Designing a minibinder against a Staphylococcus MutT/nudix family protein

The binder covers a mixed surface of loops, strands and a helix on this Staphylococcus MutT/nudix family protein, where aromatic and other nonpolar side chains lie among charged ones. Every structure and every effect on binding described here is computed, not measured.

Target sequence: MNQPKVQVSCVLKDDNRVLMIRRVKKKAHTYMQLIPAGGHVELGESLREAVVREMAEETGVQMIEPQLIGVITFISDVDGSHNVCFMHWSEAYTGNVETREPDKVVPEWTKRDELTTNVDIPFYYREFFKQYERNDNHFVNCTVKFIENGEINVFFD

Starting binder, 93 residues: MTKVELEVNPRAILEVFKEDLEASGSDIVTLKEYEDFSVTLTYDKEANNPKVIVEFKNPASKEEIKEGVKEAFKYLKKRLKEHGLGGVLTFIL

Predicted structure:
Amino acid sequence: MNQPKVQVSCVLKDDNRVLMIRRVKKKAHTYMQLIPAGGHVELGESLREAVVREMAEETGVQMIEPQLIGVITFISDVDGSHNVCFMHWSEAYTGNVETREPDKVVPEWTKRDELTTNVDIPFYYREFFKQYERNDNHFVNCTVKFIENGEINVFFD
Amino acid sequence: MTKVELEVNPRAILEVFKEDLEASGSDIVTLKEYEDFSVTLTYDKEANNPKVIVEFKNPASKEEIKEGVKEAFKYLKKRLKEHGLGGVLTFIL
Repeated sequence: MNQPKVQVSCVLKDDNRVLMIRRVKKKAHTYMQLIPAGGHVELGESLREAVVREMAEETGVQMIEPQLIGVITFISDVDGSHNVCFMHWSEAYTGNVETREPDKVVPEWTKRDELTTNVDIPFYYREFFKQYERNDNHFVNCTVKFIENGEINVFFD
Repeated sequence: MTKVELEVNPRAILEVFKEDLEASGSDIVTLKEYEDFSVTLTYDKEANNPKVIVEFKNPASKEEIKEGVKEAFKYLKKRLKEHGLGGVLTFIL
């Protein structure tokens, strides 16, 4: 029986650039796309603990005071998955970016002002950040549905 | 003119259709031809952005558009699967 899973993600801003990860494993549904660093919340973790750990594991940097900016609920009729992903934004970190899992993810700085237009970023993340900016940086509640017929629906509450 | 752009994984699409683009010598190639519509790949070299367009040859009803887009999606899924990328792509209307 599938149950909803809790995930966290974060975009790390440094001046006019944002740190993303490129998924390089062929089996990933976001293969070769740029996405925020993140992953599943582990038993016993707060959202903040999980997102700081995931950023460090994937990029080597230690985020400072990530801010919760929204949630994306991913619901897939294609594979039956259901993930509630808590989205974060951070503007402070220590350490140096490094590739720690080269067969899985590669960290990549990309232009901040292209966060909503970069075609390597999945449509639903581009739409999420468009809504966040349009909504004067207020909390965004987003639902993304992957329909078996190939449609994708992005909803905002 | 009825054209519907599909939202695709640009790197996966290029990986699957790289040879078609190279063989055509053009930034535009017809990937699949159907009786009432075609599936066309256009490539913007500056943006490194492939786009997949479903183009209807004649005016089409809402139902015909939905069916053509569904058929185009099935074709793309098949080609992605043949390249080991069957789980990678979910397209958007």

All substitutions are in the binder. Each candidate is made from, and compared with, the best design so far, called the parent.

1. Q: Would a candidate with E7→K and F73→W outcompete the parent? A: No, it is predicted to lose by a wide margin. Loop residue E7 forms a salt bridge with target R126 and rests on F123; lysine loses the bridge and only grazes the ring. In helix 2, tryptophan trades phenylalanine's packing against target N149 and G150 for glancing contact with E148 and N149. The charge reversal is a plausible culprit, but the two effects cannot be separated.

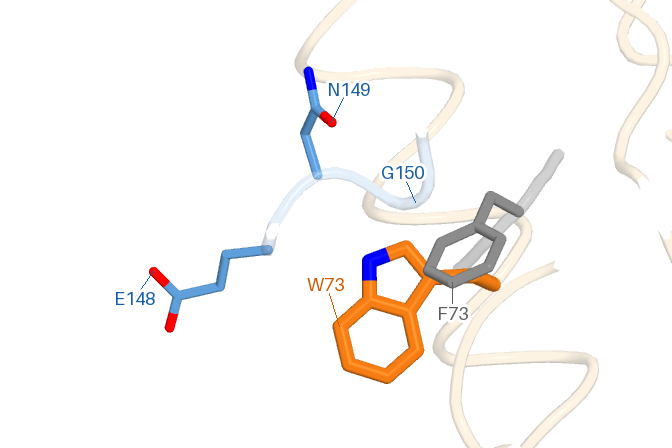
F73→W beside target E148, N149 and G150, with the old side chain gray, the new one orange and target residues blue. Throughout, dashed lines are the polar contacts of just the one model drawn; the description keeps to bonds found in a majority of the models.

2. Q: Is F73→H neutral for binding? A: No, it is predicted to be beneficial. The smaller, more polar histidine only brushes target N149 and G150, where phenylalanine fits closely, so the contacts do not explain the gain. This candidate becomes the parent.

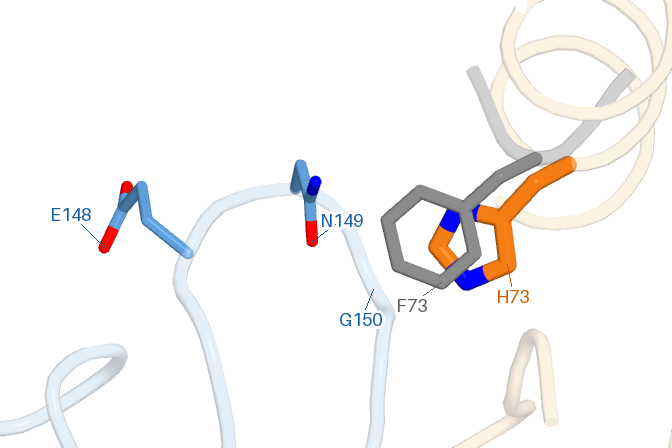
F73→H with target E148, N149 and G150.

3. Q: What happens to binding with V88→Y? A: Predicted binding falls sharply. Valine in this loop sits against target Y31, whereas tyrosine finds no lasting partner. Binder G87 and L89 lose their backbone hydrogen bonds to target H29, and binder F91 leaves target F146. Despite new contacts with target K26 and F123, the bulky ring seems to push the loop out of place.

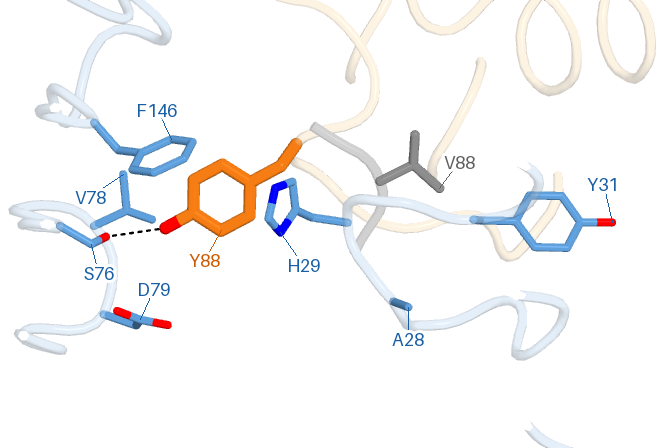
V88→Y with target residues including H29, Y31 and F146.

4. Q: Should R11→K and F91→W go into affinity maturation? A: No, together they weaken predicted binding. In helix 1, lysine keeps arginine's salt bridge with target D120 but no longer lies snugly against that residue. In the terminal loop, tryptophan adds target V78 and G150 to phenylalanine's partners, F146 and I152, while binder L89 loses F146. Either substitution could be responsible.

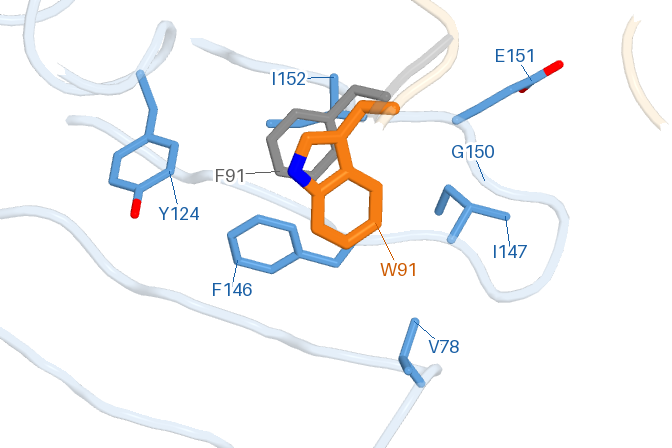
F91→W with target residues including V78, F146, G150 and I152.

5. Q: Would a candidate with G87→E and L89→Q outcompete the parent? A: Yes, the prediction is that it would. Glutamate keeps glycine's backbone hydrogen bond to target H29 and adds side-chain contact with K27 and H29. Glutamine stays against target H29 and F146, though leucine's backbone bond to H29 is absent in this model. An acidic side chain may suit this lysine-bearing target loop, but neither substitution is tested alone. Both enter the new parent.

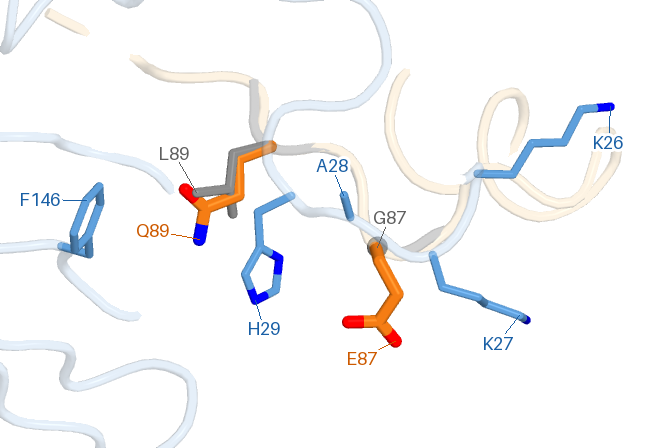
G87→E and L89→Q with target K26, K27, A28, H29 and F146.

6. Q: Are T90→H and I92→N neutral for binding? A: No, the pair is predicted to be strongly detrimental. Histidine loses threonine's faint contact with target G150. Isoleucine lies against target G150 and E151 and makes backbone hydrogen bonds with G150 and I152, while asparagine keeps only a light touch. Binder F91 also leaves target F146. The pair probably loosens the tail from this target strand.

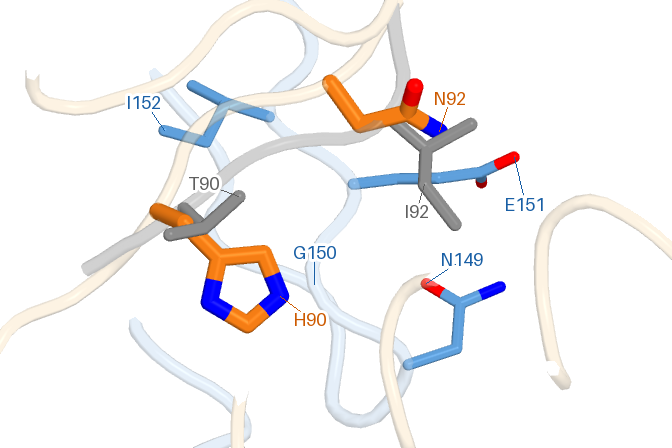
I92→N and T90→H with target N149, G150, E151 and I152.

7. Q: What happens to binding with A12→G and E15→Q? A: It is expected to stay about level. In helix 1, glycine gives up alanine's marginal contact with target Y31. Glutamine loses glutamate's salt bridge with target K26 but keeps the hydrogen bond to Y31 and settles against that residue. Binder Q89 gains a hydrogen bond to target Y124. The salt bridge looks dispensable in this combination, and the parent stays.

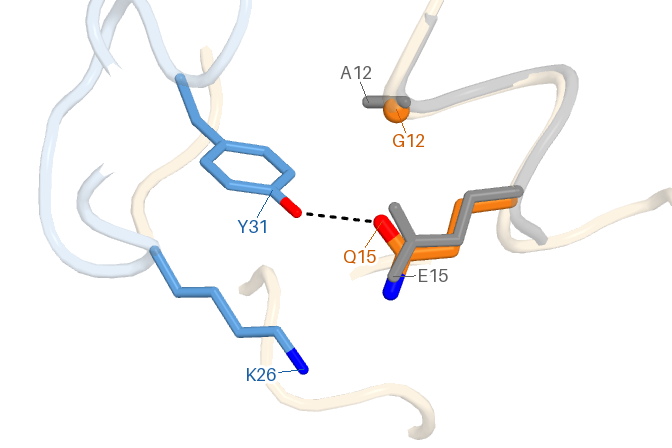
E15→Q and A12→G with target K26 and Y31.

8. Q: Should P10→N go into affinity maturation? A: No, it lowers predicted binding. Proline, early in helix 1, presses its nonpolar ring against target V119, which asparagine hardly reaches. Binder Q89 gains hydrogen bonds to target Q33 and Y124, but these apparently do not make up for the lost hydrophobic contact, or perhaps for proline's rigidity.

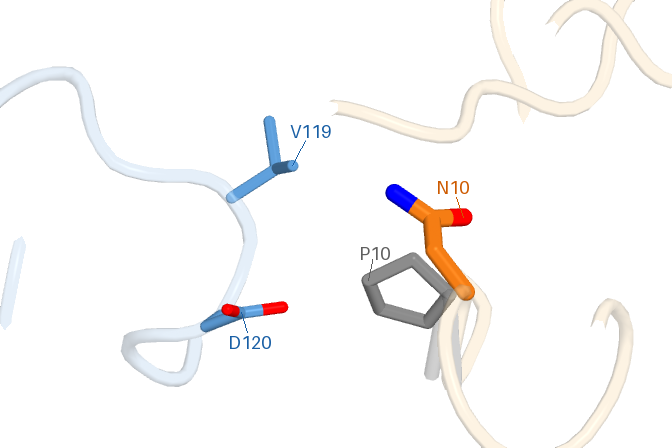
P10→N with target V119 and D120.

9. Q: Would a candidate with P10→N and F91→I outcompete the parent? A: No, it is predicted to fall far behind. Asparagine again slips from target V119. Phenylalanine reaches target Y124, F146 and I152, but isoleucine keeps only I152. Since P10→N alone costs less, losing the ring from this aromatic patch probably adds to the damage.

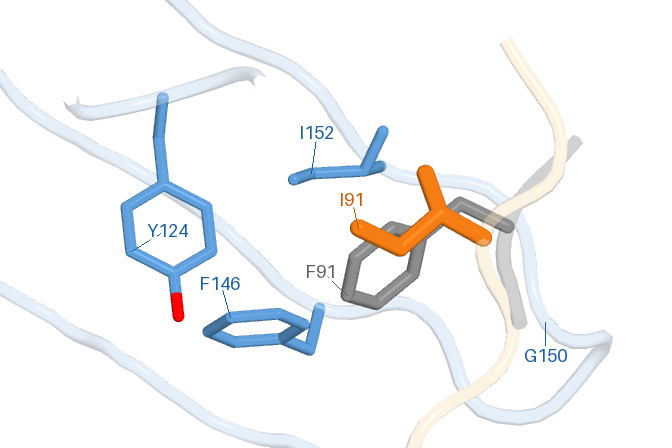
F91→I with target Y124, F146, G150 and I152.

10. Q: Is L85→Y neutral for binding? A: No, it is predicted to be very harmful. Leucine in this loop nestles against target K26 and Y31. With tyrosine, the binder cannot be placed reliably on the target, so the new contacts are unknown. The longer, stiffer side chain may not fit.

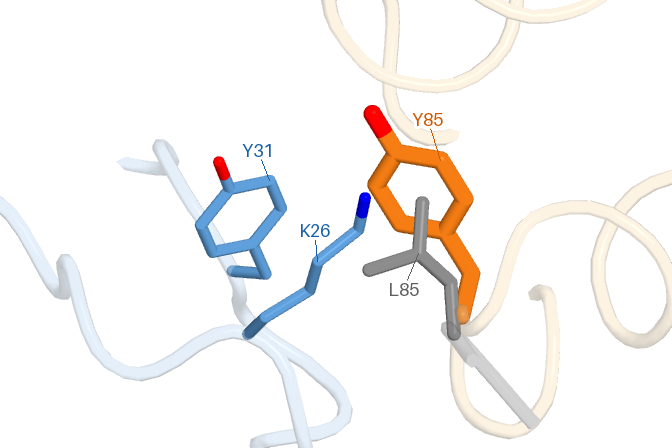
L85→Y with target K26 and Y31.

11. Q: What happens to binding with N49→R? A: Predicted binding hardly moves. Asparagine and arginine both reach from strand 4 to target V119, and the added charge finds no salt-bridge partner. The position seems tolerant of this swap, and the parent keeps asparagine.

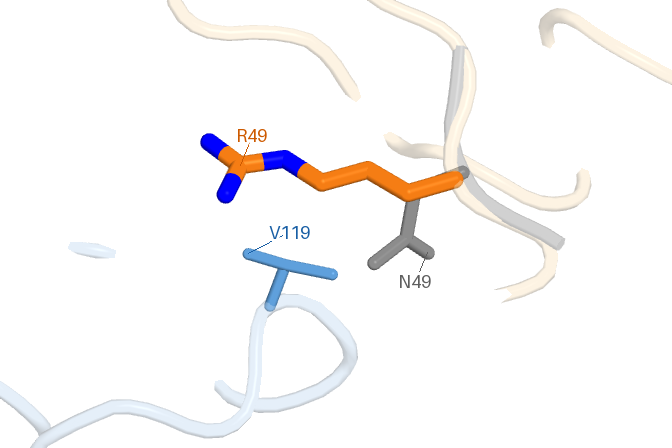
N49→R with target V119.

12. Q: Should A12→F go into affinity maturation? A: No, it severely undermines predicted binding. Alanine in helix 1 just skims target Y31, and phenylalanine leaves the modelled complex without a dependable arrangement. Glycine is tolerated here alongside E15→Q, so the likely problem is lack of room.

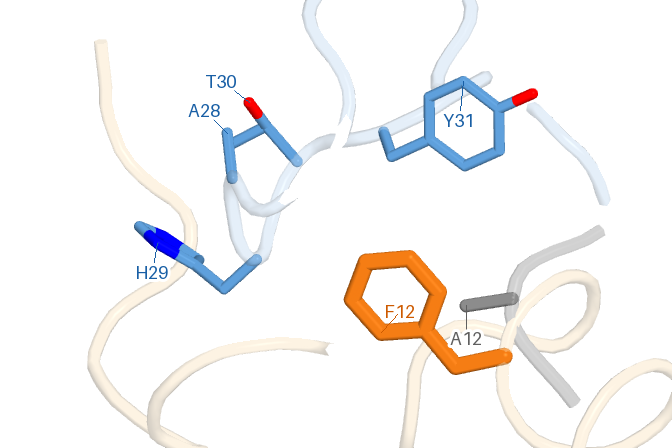
A12→F with target A28, H29, T30 and Y31.

13. Q: Would the E15→A candidate outcompete the parent? A: No, it is expected to lose. Alanine gives up both the salt bridge with target K26 and the hydrogen bond to Y31, and binder R11 sits less closely against target D120. Set beside the earlier glutamine candidate, this suggests that reaching Y31 matters more than carrying a charge.

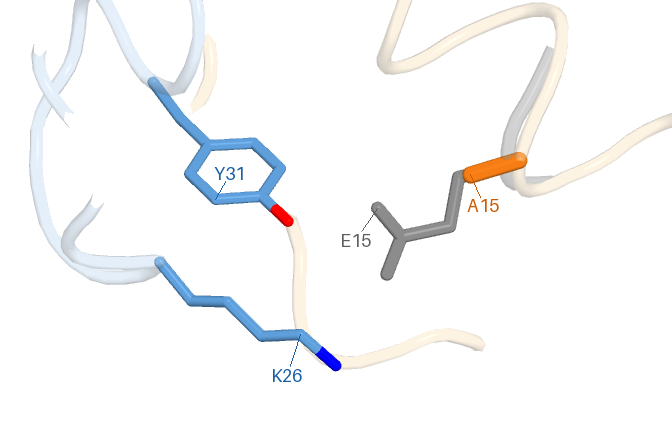
E15→A with target K26 and Y31.

14. Q: Is N9→M neutral for binding? A: No, the predicted loss is large. Asparagine, just before helix 1, hydrogen-bonds to the backbone of target Y31 and touches Q33. Methionine spreads over target M32, Q33 and D120 but loses that bond, and binder E87 loses its backbone bond to target H29. A well-placed polar group seems worth more here than broader contact.

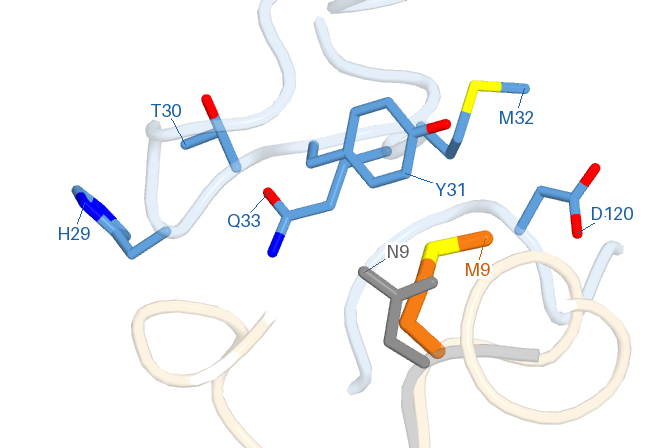
N9→M with target residues including Y31, M32, Q33 and D120.

15. Q: What happens to binding with L93→N? A: It is predicted to drop steeply. Both side chains at the binder's C-terminus lie against target F123, though binder R11 loses its close fit with target D120. These contacts hardly explain so large a loss; a polar amide may simply cover the aromatic ring less favorably than leucine.

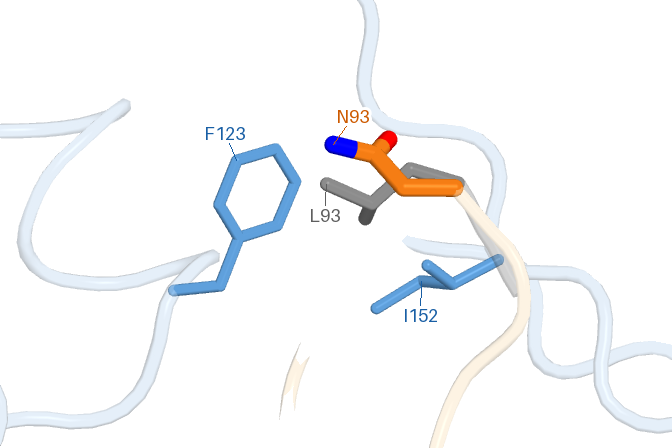
L93→N with target F123 and I152.

16. Q: Should I92→F go into affinity maturation? A: Yes, it boosts predicted binding. Phenylalanine keeps the backbone hydrogen bonds with target G150 and I152 and extends isoleucine's coverage of G150 and E151 to N149. Binder K66 gains a salt bridge with target E151, and binder Q89 a hydrogen bond to target Y124. The flat ring plausibly suits the surface left open by the target's glycine. This candidate becomes the parent.

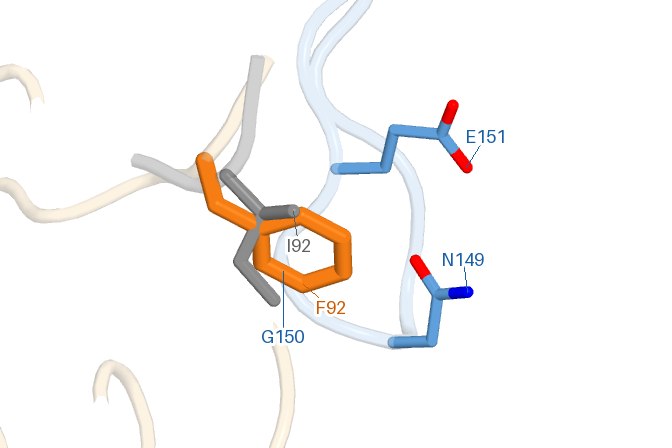
I92→F with target N149, G150 and E151.

17. Q: Would the F92→Y candidate outcompete the parent? A: No, it is predicted to lose heavily. Tyrosine keeps the ring's contacts and the backbone bonds, and adds a hydrogen bond to target N149. However, binder K66 loses its salt bridge with target E151, and binder Q89 no longer rests on target Y124. The hydroxyl may disturb its surroundings, though the size of the loss is not fully explained. The parent keeps F92.

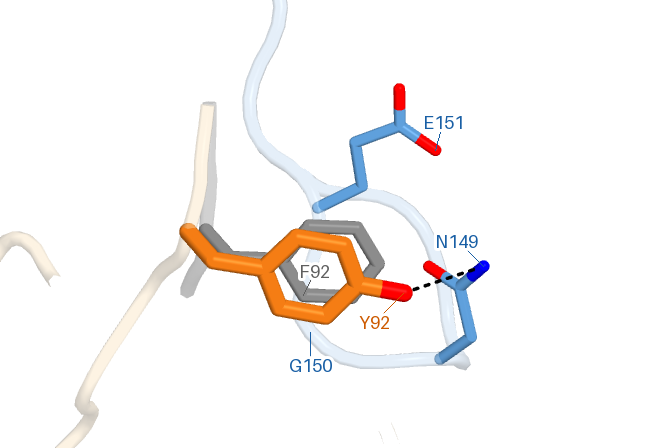
F92→Y with target N149, G150 and E151.

The best design carries F73→H, G87→E, L89→Q and I92→F. It is predicted to bind far better than the starting design, and its interface is modelled with confidence.

Final binder: MTKVELEVNPRAILEVFKEDLEASGSDIVTLKEYEDFSVTLTYDKEANNPKVIVEFKNPASKEEIKEGVKEAHKYLKKRLKEHGLGEVQTFFL

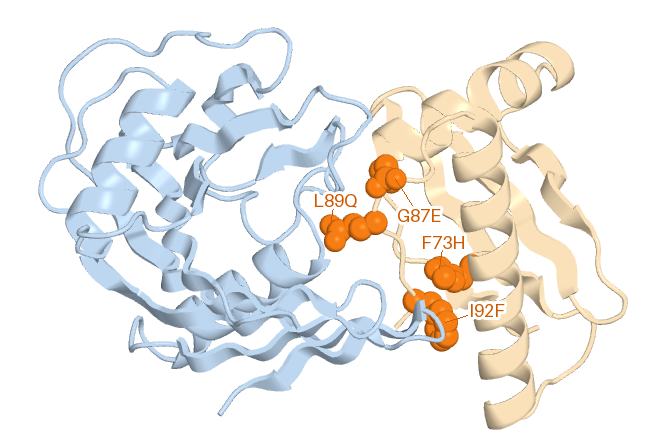
The final complex, with the target pale blue, the binder pale orange and the side chains that differ from the start as orange spheres.

What does this target want from a binder? The predictions favor a hydrophobic tail: binder F91 against target F123, F146 and I152, binder L93 on target F123, and binder F92 over target N149 to E151, with its backbone bonded to G150 and I152. Along the target loop from K26 to Y31, they favor the binder's hydrogen-bonding N9, a small residue at 12, glutamate or possibly glutamine at 15, aliphatic L85 and V88, and the pair E87 and Q89. Histidine is preferred to phenylalanine at binder position 73, and proline to asparagine at 10, facing target V119. Binder E7 and R11 form salt bridges with target R126 and D120 and seem worth keeping, though neither is changed alone. The predictions argue against aromatic rings at binder positions 12, 85 and 88, methionine at 9, alanine at 15, isoleucine at 91, tyrosine at 92 and asparagine in the hydrophobic tail.